Side-chain recognition of ribosomal protein L30e by a minibinder

The target is L30e, a protein of the large (50S) ribosomal subunit, from archaea of the phylum Nitrososphaerota.

Target sequence: MKVLEKVIRDAVAADKYKSGVKEVLQSVKGTKLIIVSKSIDSADRAKLEEQAKAANVAVYEYHGTSVQLGKLCNKPFRITAIAIKSGTAAEIEAIMAEKEAAAAK

The site lies on helices at the two ends of this sequence. The amino-terminal end contributes lysine and valine side chains, and the carboxy-terminal end a stretch rich in alanine and glutamate, with a methionine among them.

The binder is a 94-residue miniprotein that starts as: GSNILSIIVRAKDLDDPTSKSYKRVFKAMADKRYAEVYWAFRDKNGNVLGYGAQDLKKDKNGNMKADDIDDIIDKIRKKAKTVGAKTVRVILVD

Backbone model:
Amino acid sequence: MKVLEKVIRDAVAADKYKSGVKEVLQSVKGTKLIIVSKSIDSADRAKLEEQAKAANVAVYEYHGTSVQLGKLCNKPFRITAIAIKSGTAAEIEAIMAEKEAAAAK
Amino acid sequence: GSNILSIIVRAKDLDDPTSKSYKRVFKAMADKRYAEVYWAFRDKNGNVLGYGAQDLKKDKNGNMKADDIDDIIDKIRKKAKTVGAKTVRVILVD
């Protein structure tokens, strides 16, 4: 997805992110979008979803593994969860709209 | 492509094709730069009620039939009514 990749790359380049399950859980407030890899442990996923819902933060499940998500973020290590701290509301909503439209099909 | 245009309108304004909001959304969808449209429905408190997406399916010259644009706006309008949306953010993407 073009918009997702742009938002991730911009946030990483500007150091406007937190990566890691614990780091994301500690910084949900002020987060624009939480991205989780498909390989995330179900208990961690449930904690993230619960806290994100309480803070009205969208959670996006990236289709790839934590290795692939790390590569998307231009990192040589795996990333299981990342909190994106930048991006416009329009960008975030386009990301979520495309995901939901794809899921409905 | 990372060109994004965002338009926020009252859901009610999509009932009237002569409203400024309807015309603005129509013009944005007709603009040759954009290939996809997304939308987000919100209630009066700003809570997200739902999302949607549509490929604009423009021809080689970037053109799209006016009736097809009106059909997409009508779909958005109907979905907005179904979920009880107060506002709709319409997002055009190249």
């Amino acid at each position: 997805m073009k918009v997702l990749e742009k938002v991730i790359r911009d946030a990483v380049a500007a150091d406007k992110y937190k990566s890691g399950v614990k780091e994301v859980l500690q910084s949900v407030k002020g987060t624009k979008l939480i991205i989780v890899s498909k390989s995330i442990d179900s208990a961690d996923r449930a904690k993230l979803e619960e806290q994100a819902k309480a803070a009205n933060v969208a959670v996006y499940e990236y289709h790839g593994t934590s290795v692939q998500l790390g590569k998307l973020c231009n990192k040589p290590f795996r990333i299981t969860a990342i909190a994106i701290k930048s991006g416009t509301a329009a960008e975030i909503e386009a990301i979520m709209a495309e995901k939901e439209a794809a899921a409905a099909k | 492509g990372s060109n994004i245009l965002s338009i926020i309108v009252r859901a009610k304004d999509l009932d009237d094709p002569t409203s400024k909001s309807y015309k603005r959304v129509f013009k944005a969808m007709a603009d040759k730069r954009y290939a996809e449209v997304y939308w987000a429905f919100r209630d009066k408190n700003g809570n997200v009620l739902g999302y949607g997406a549509q490929d604009l399916k423009k021809d080689k010259n970037g053109n799209m039939k006016a009736d097809d644009i009106d059909d997409i706006i009508d779909k958005i309008r109907k979905k907005a009514k179904t979920v009880g949306a107060k506002t709709v953010r319409v997002i055009l993407v190249d």

At the outset, the binder has no reliably modelled position on the target. Each variant is made from the best design so far, called the template, and is compared with it. All structures here are computed, and the changes in binding are estimates that no experiment has checked.

Variant 1. Binding is evaluated for aspartate 94 to histidine, which is predicted to hurt it. The edit removes a negative side chain from the loop that ends the binder. Neither version has a dependable placement on the target, so no contact explains the decline.

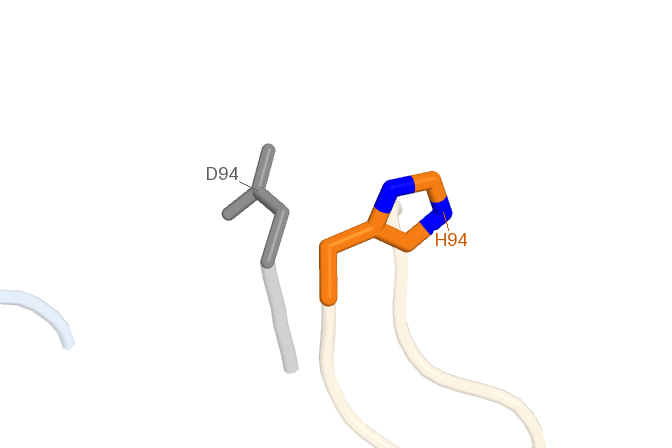
Aspartate 94 to histidine, with the old side chain gray and the new one orange; target residues, blue in close-ups, are too distant to appear here. Throughout, dashed lines are the polar contacts of just the one model drawn; only those that persist from model to model count as bonds in the text.

Variant 2. In the computational screen, tyrosine 51 to arginine is predicted to weaken binding. An aromatic ring on the binder's third strand gives way to a flexible, positive side chain. The binding arrangement is uncertain before and after, which leaves the cause open.

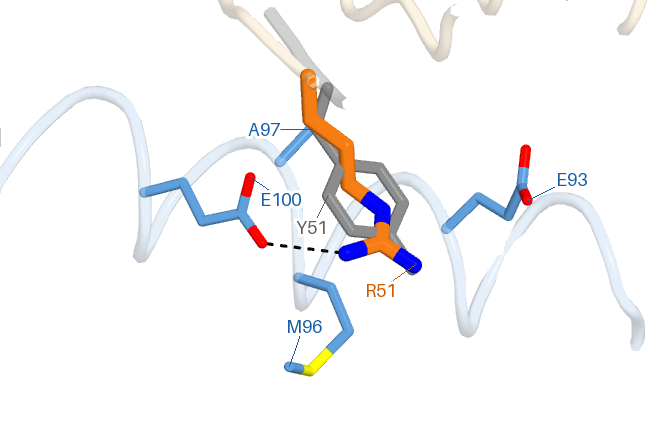
Tyrosine 51 to arginine, with target Glu93, Met96, Ala97 and Glu100.

Variant 3. If the binder undergoes two edits, tyrosine 38 to alanine and isoleucine 91 to threonine, its complex is expected to form less readily. Both remove nonpolar surface, from the second and fourth strands respectively. With no trustworthy contacts for either design, the loss cannot be assigned to one edit, and the starting design remains the template.

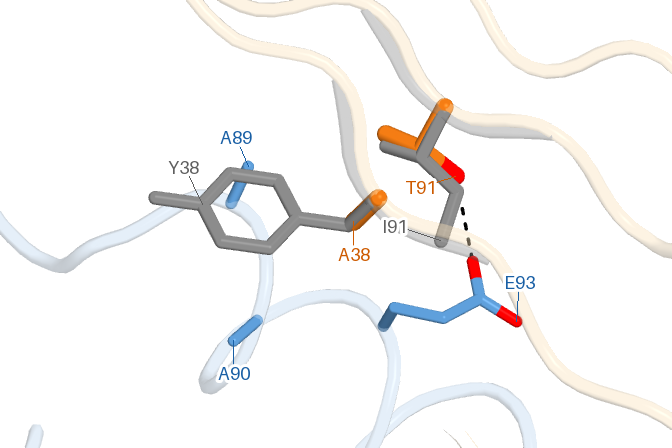
Tyrosine 38 to alanine and isoleucine 91 to threonine, with the old binder laid onto the new pose beside target Ala89, Ala90 and Glu93.

Variant 4. Change tryptophan 39 to isoleucine, and the result is a large improvement in predicted binding. The binder now takes up a defined position, yet Ile39, on its second strand, only grazes target Ala97. So slight a contact hardly explains the gain. Because side chains alternate between the faces of a strand, the smaller residue may act within the binder's fold, helping its neighbours 38 and 40 meet the target. This variant becomes the template.

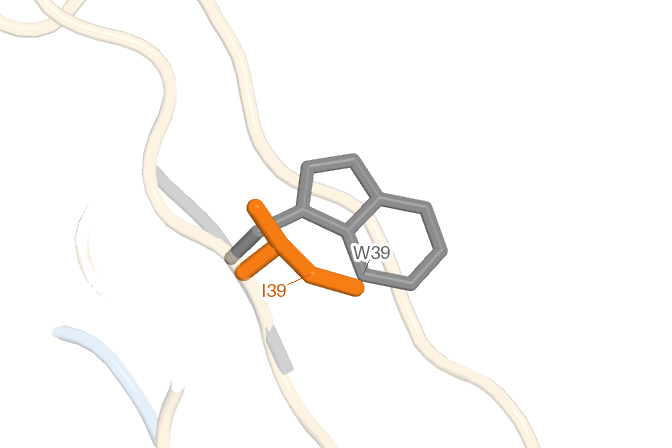
Tryptophan 39 to isoleucine, with no target residue near enough to be drawn.

Variant 5. With alanine 40 changed to leucine, the binder is predicted to bind far less readily. In the template, Ala40 on the second strand rests against target Glu93; with leucine, the complex is no longer well defined. The strand probably lies so close to the target helix that a methyl group fits where a longer, branched chain cannot.

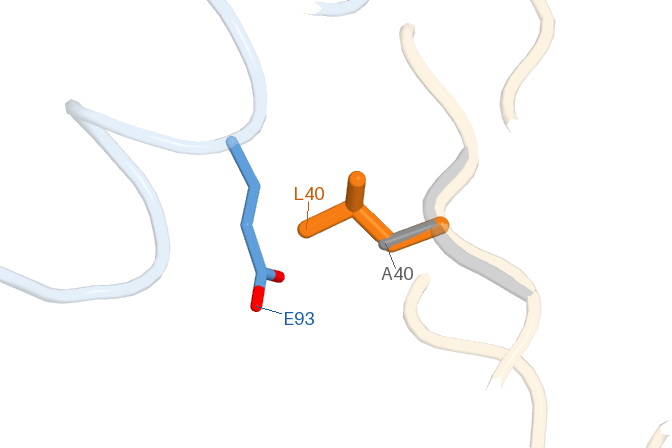
Alanine 40 to leucine, with the variant laid onto the template's pose beside target Glu93.

Variant 6. If we change serine 6 to valine, we see much looser binding in the model. Ser6, on the binder's first strand, makes only glancing contact with target Ala90, and the valine variant has no reliable placement. Added bulk or the missing hydroxyl could be responsible, but the contact does not tell us which.

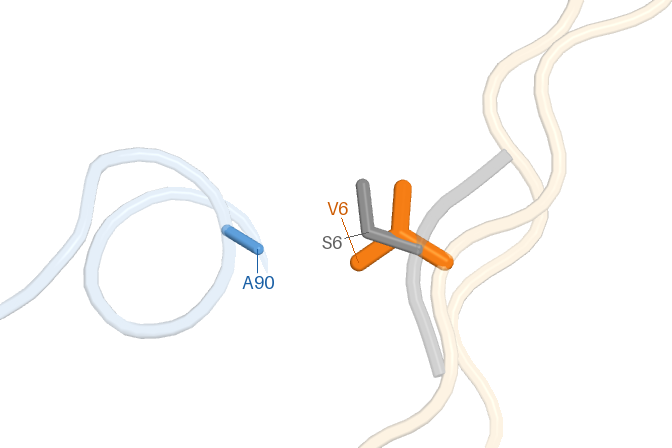
Serine 6 to valine, with target Ala90.

Variant 7. Binding is evaluated for tyrosine 51 to tryptophan, which is predicted to hurt it badly. The binder's Tyr51 lies across target Glu93, Met96, Ala97 and Glu100, on successive turns of one helix face. With tryptophan, the binder's position becomes uncertain, suggesting that this patch accommodates a single ring better than a fused pair.

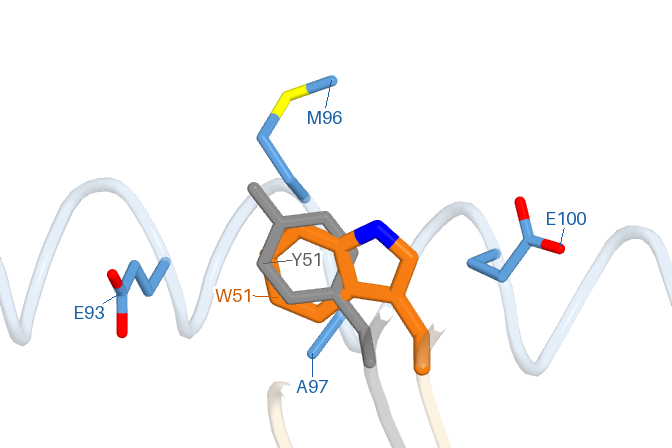
Tyrosine 51 to tryptophan, with target Glu93, Met96, Ala97 and Glu100.

Variant 8. In the screen, serine 2 to leucine together with tyrosine 51 to phenylalanine is predicted to strengthen binding. In the binder's opening loop, Ser2 only brushes target Lys2 and Lys6, whereas Leu2 nestles against both and against Val3. Valine and the hydrocarbon stems of lysines make suitable partners for leucine. Phe51 keeps the tyrosine's packing partners and gains a backbone hydrogen bond to target Glu100. Elsewhere, binder Asp94 loses its salt bridge with target Lys2. Either edit or both may supply the net gain, and both enter the template.

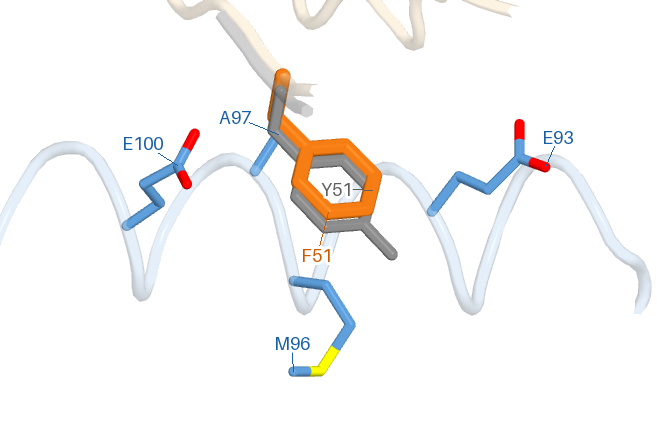
Tyrosine 51 to phenylalanine, with target Glu93, Met96, Ala97 and Glu100.

Variant 9. If the binder undergoes leucine 2 to isoleucine and glutamate 36 to aspartate, its complex is expected to form about as readily. Ile2 covers the same target residues, Lys2, Val3 and Lys6. On the second strand, Glu36 sits near the like charge of target Glu98, while the shorter Asp36 makes no lasting contact. Easing that repulsion may matter little, or the edits may offset each other. Neither is kept.

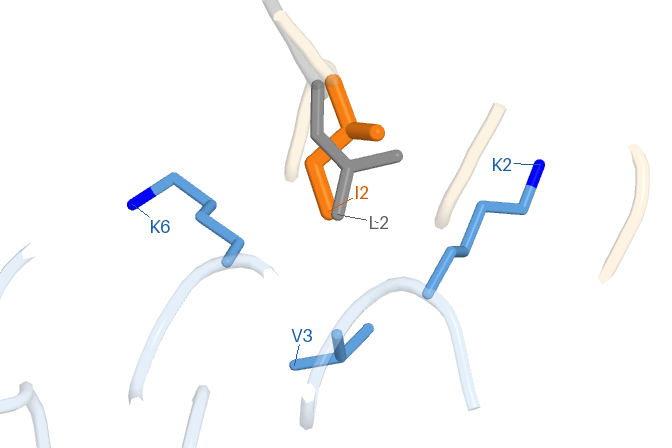
Leucine 2 to isoleucine, with target Lys2, Val3 and Lys6.

Variant 10. Change arginine 89 to tryptophan, and what follows is a steep decline in predicted binding. From the binder's fourth strand, Arg89 leans on target Ala90 and forms a salt bridge with Glu93. The variant has no dependable binding arrangement, plausibly because a bulky, neutral ring cannot replace that charge pair.

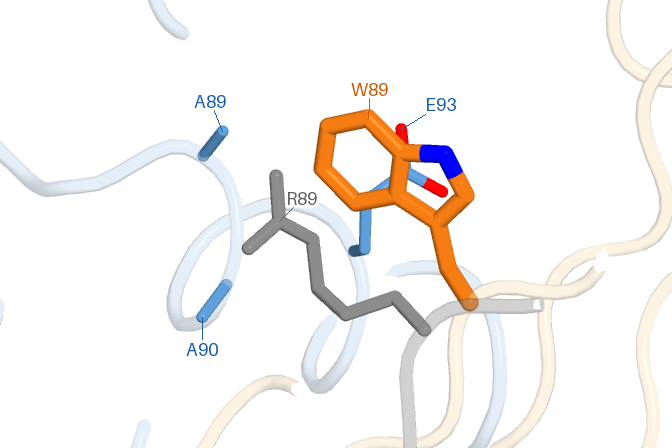
Arginine 89 to tryptophan, with target Ala89, Ala90 and Glu93.

Variant 11. With isoleucine 91 changed to tyrosine, the modelled binder engages the target far less readily. Ile91, also on the fourth strand, fits against target Ala90, Glu93 and Ala94, whereas the tyrosine variant cannot be placed with confidence. Alanines allow a close approach, and a long aromatic side chain probably holds the surfaces apart.

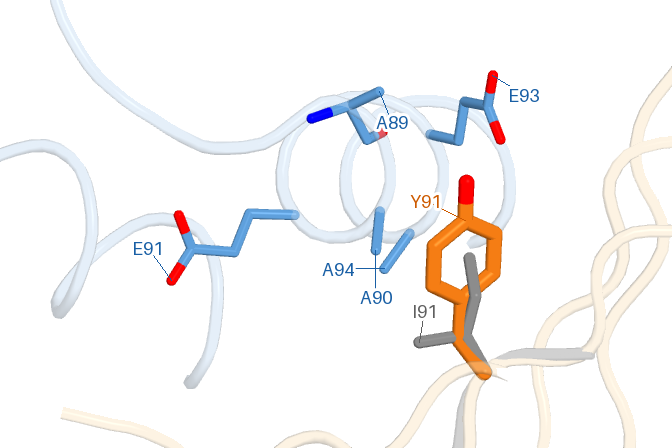
Isoleucine 91 to tyrosine, with the variant laid onto the template's pose beside target Ala89, Ala90, Glu91, Glu93 and Ala94.

Variant 12. If we change leucine 2 to tryptophan, the prediction is much looser binding. The binder's Trp2 still lies against target Lys2, Val3 and Lys6, so the contacts alone do not account for the loss. A broad, rigid ring may match the shape of this patch less well than a branched aliphatic chain.

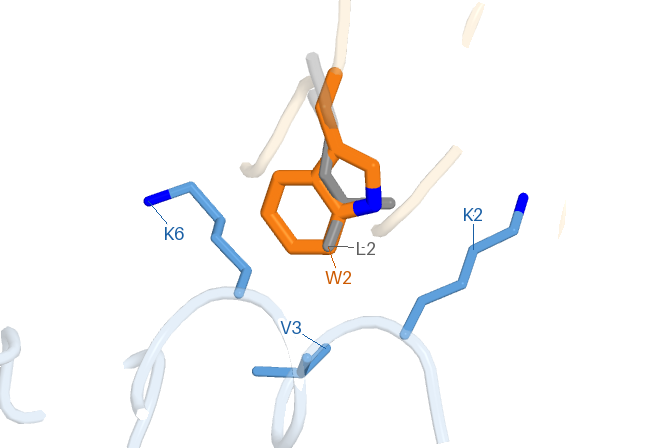
Leucine 2 to tryptophan, with target Lys2, Val3 and Lys6.

Variant 13. Binding is evaluated for arginine 42 to lysine, which is predicted to help it. Both side chains reach from the binder's second strand to form a salt bridge with target Glu93, so no new contact explains the gain. Lysine's compact charged tip may fit more easily at a glutamate that also pairs with binder Arg89. Lys42 joins the template.

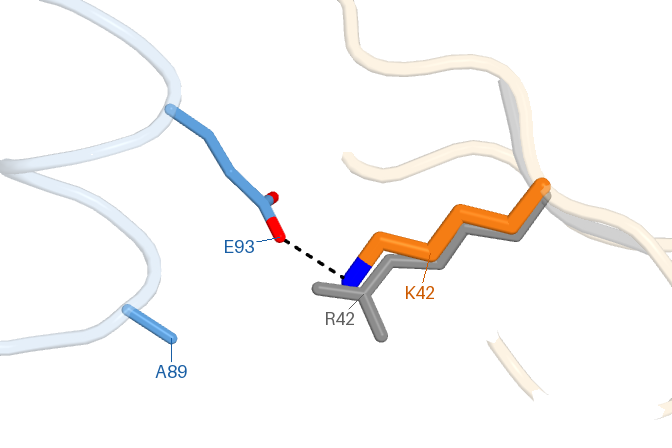
Arginine 42 to lysine, with target Ala89 and Glu93.

Variant 14. In the screen, leucine 2 to tyrosine together with isoleucine 91 to leucine is predicted to weaken binding greatly. In the template, Leu2 meets target Lys2, Val3 and Lys6, and Ile91 meets Ala90, Glu93 and Ala94; the variant has no well-defined position. An unsuitable ring at binder position 2 would agree with variant 12, but the shifted branch at 91 could also be responsible.

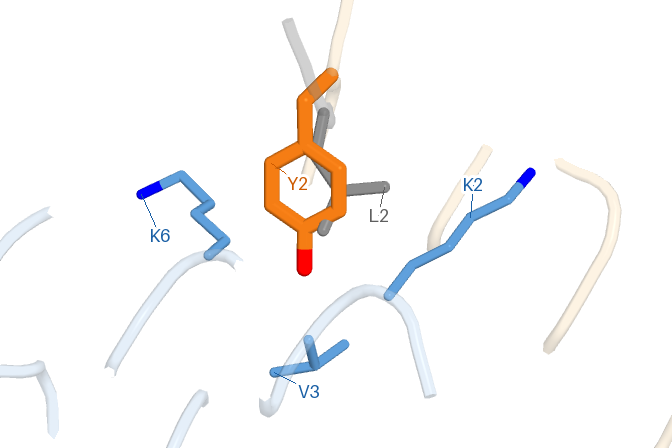
Leucine 2 to tyrosine, with target Lys2, Val3 and Lys6.

Variant 15. If the binder undergoes tyrosine 38 to glycine, its complex is expected to form far less readily. Tyr38 covers target Ala94, Ala97 and Glu98 and hydrogen-bonds to that glutamate. Glycine retains only a faint touch on Ala97, and binder Ile91 loses contact with target Ala90. Tyrosine appears to suit this spot by offering a flat face to the alanines and a hydroxyl to the acid; glycine may also loosen the strand.

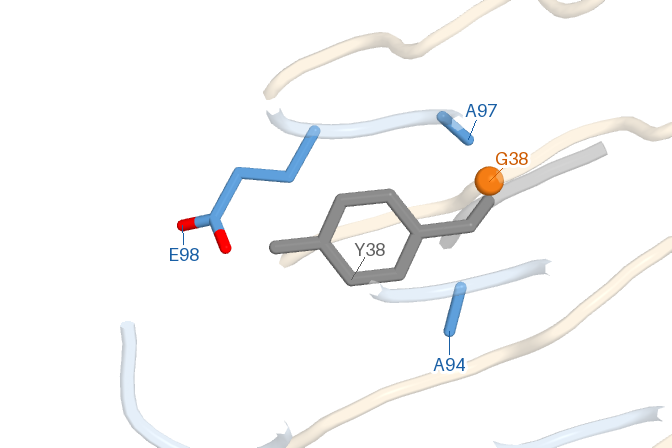
Tyrosine 38 to glycine, with target Ala94, Ala97 and Glu98.

Variant 16. Change alanine 40 to glutamate, and the result is a large decline in computed binding. The binder's Ala40 sits against target Glu93, and its replacement leaves no reliable arrangement of the complex. Crowding is a likely cause, as with leucine, perhaps compounded by repulsion between the two carboxylates.

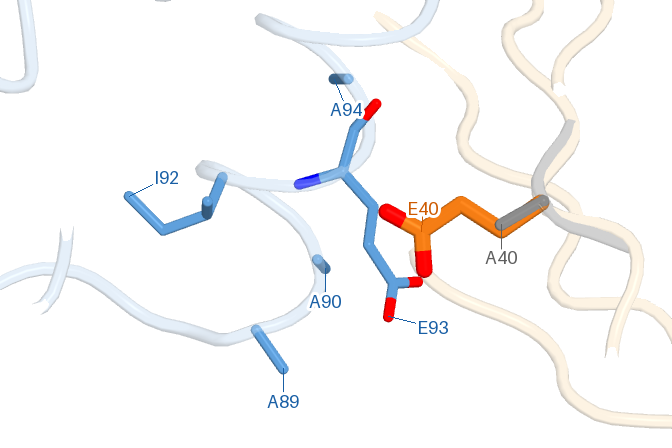
Alanine 40 to glutamate, with the variant laid onto the template's pose beside target Ala89, Ala90, Ile92, Glu93 and Ala94.

Variant 17. With arginine 89 changed to lysine, the binder is predicted to bind far less readily. Lys89 preserves both the packing against target Ala90 and the salt bridge with Glu93, so the contacts leave the loss unexplained. Arginine's longer reach or flat guanidinium group may matter here. The same exchange is favored at binder position 42, which shows how much depends on local surroundings.

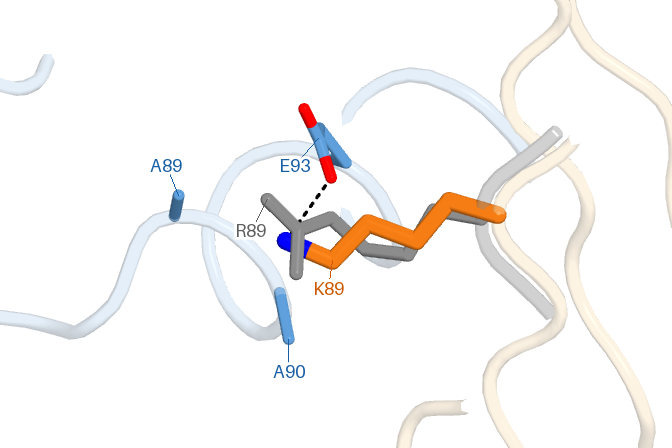
Arginine 89 to lysine, with target Ala89, Ala90 and Glu93.

Variant 18. If we change alanine 40 to valine, we see looser binding in the model. Val40 still touches target Glu93, but binder Phe51 no longer does, as though the extra methyl groups edge it away. The penalty is milder than for leucine or glutamate, consistent with a tight space that longer side chains disturb more.

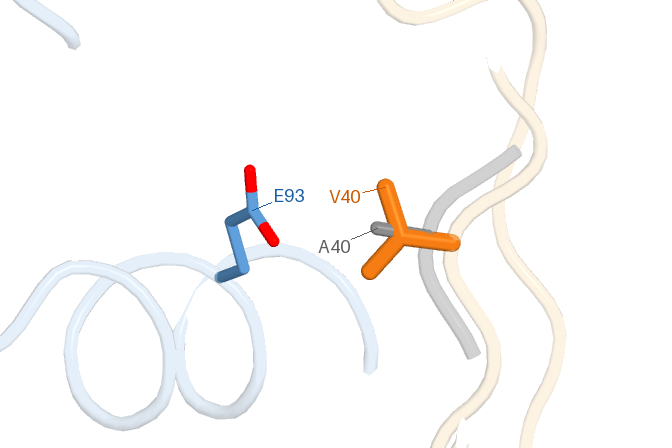
Alanine 40 to valine, with target Glu93.

The best design overall is variant 13, which carries serine 2 to leucine, tryptophan 39 to isoleucine, arginine 42 to lysine and tyrosine 51 to phenylalanine. Its interface is modelled with confidence, and its predicted binding is far better than that of the starting design.

Final sequence: GLNILSIIVRAKDLDDPTSKSYKRVFKAMADKRYAEVYIAFKDKNGNVLGFGAQDLKKDKNGNMKADDIDDIIDKIRKKAKTVGAKTVRVILVD

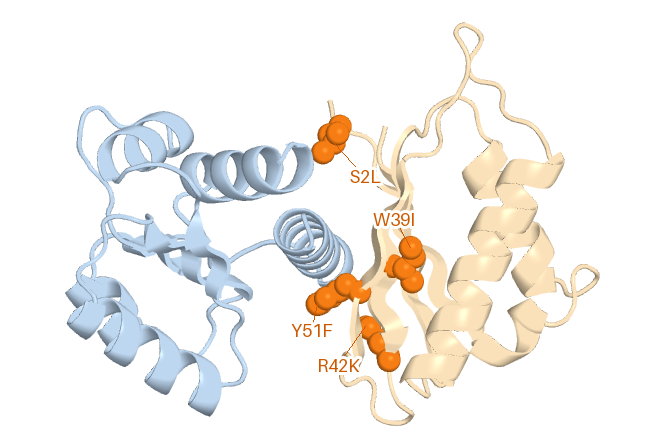
The whole final complex, with the target pale blue, the binder pale orange and the side chains that differ from the start as orange spheres.

Against this target, the predictions favor a sheet laid closely over the alanine-rich carboxy-terminal helix. Target Glu93 is the focus, forming salt bridges with the binder's Lys42 and Arg89 while Ala40, Phe51 and Ile91 pack around it. Positive charge alone is not enough: lysine is preferred at 42 and arginine at 89. Binder position 40 does best with a small alanine, and 91 with isoleucine rather than tyrosine. Single aromatic rings serve farther along the helix, Tyr38 hydrogen-bonding to target Glu98 and Phe51 covering Met96, Ala97 and Glu100.

At the target's amino-terminal helix, the favored design offers aliphatic side chains. Binder Leu2, for which isoleucine appears an acceptable substitute, joins Ile4 and Val93 around target Val3, although those last two are untested by edits. Binder Asp94 adds a backbone hydrogen bond to target Lys2.

The predictions argue against tryptophan at binder positions 2, 51 and 89, and also at 39, where isoleucine seems to help indirectly. They likewise disfavor valine in place of Ser6, removal of the Tyr38 side chain, and added bulk or negative charge at 40. What they favor throughout is a close fit of moderately sized side chains, with positive partners placed to reach the target's Glu93.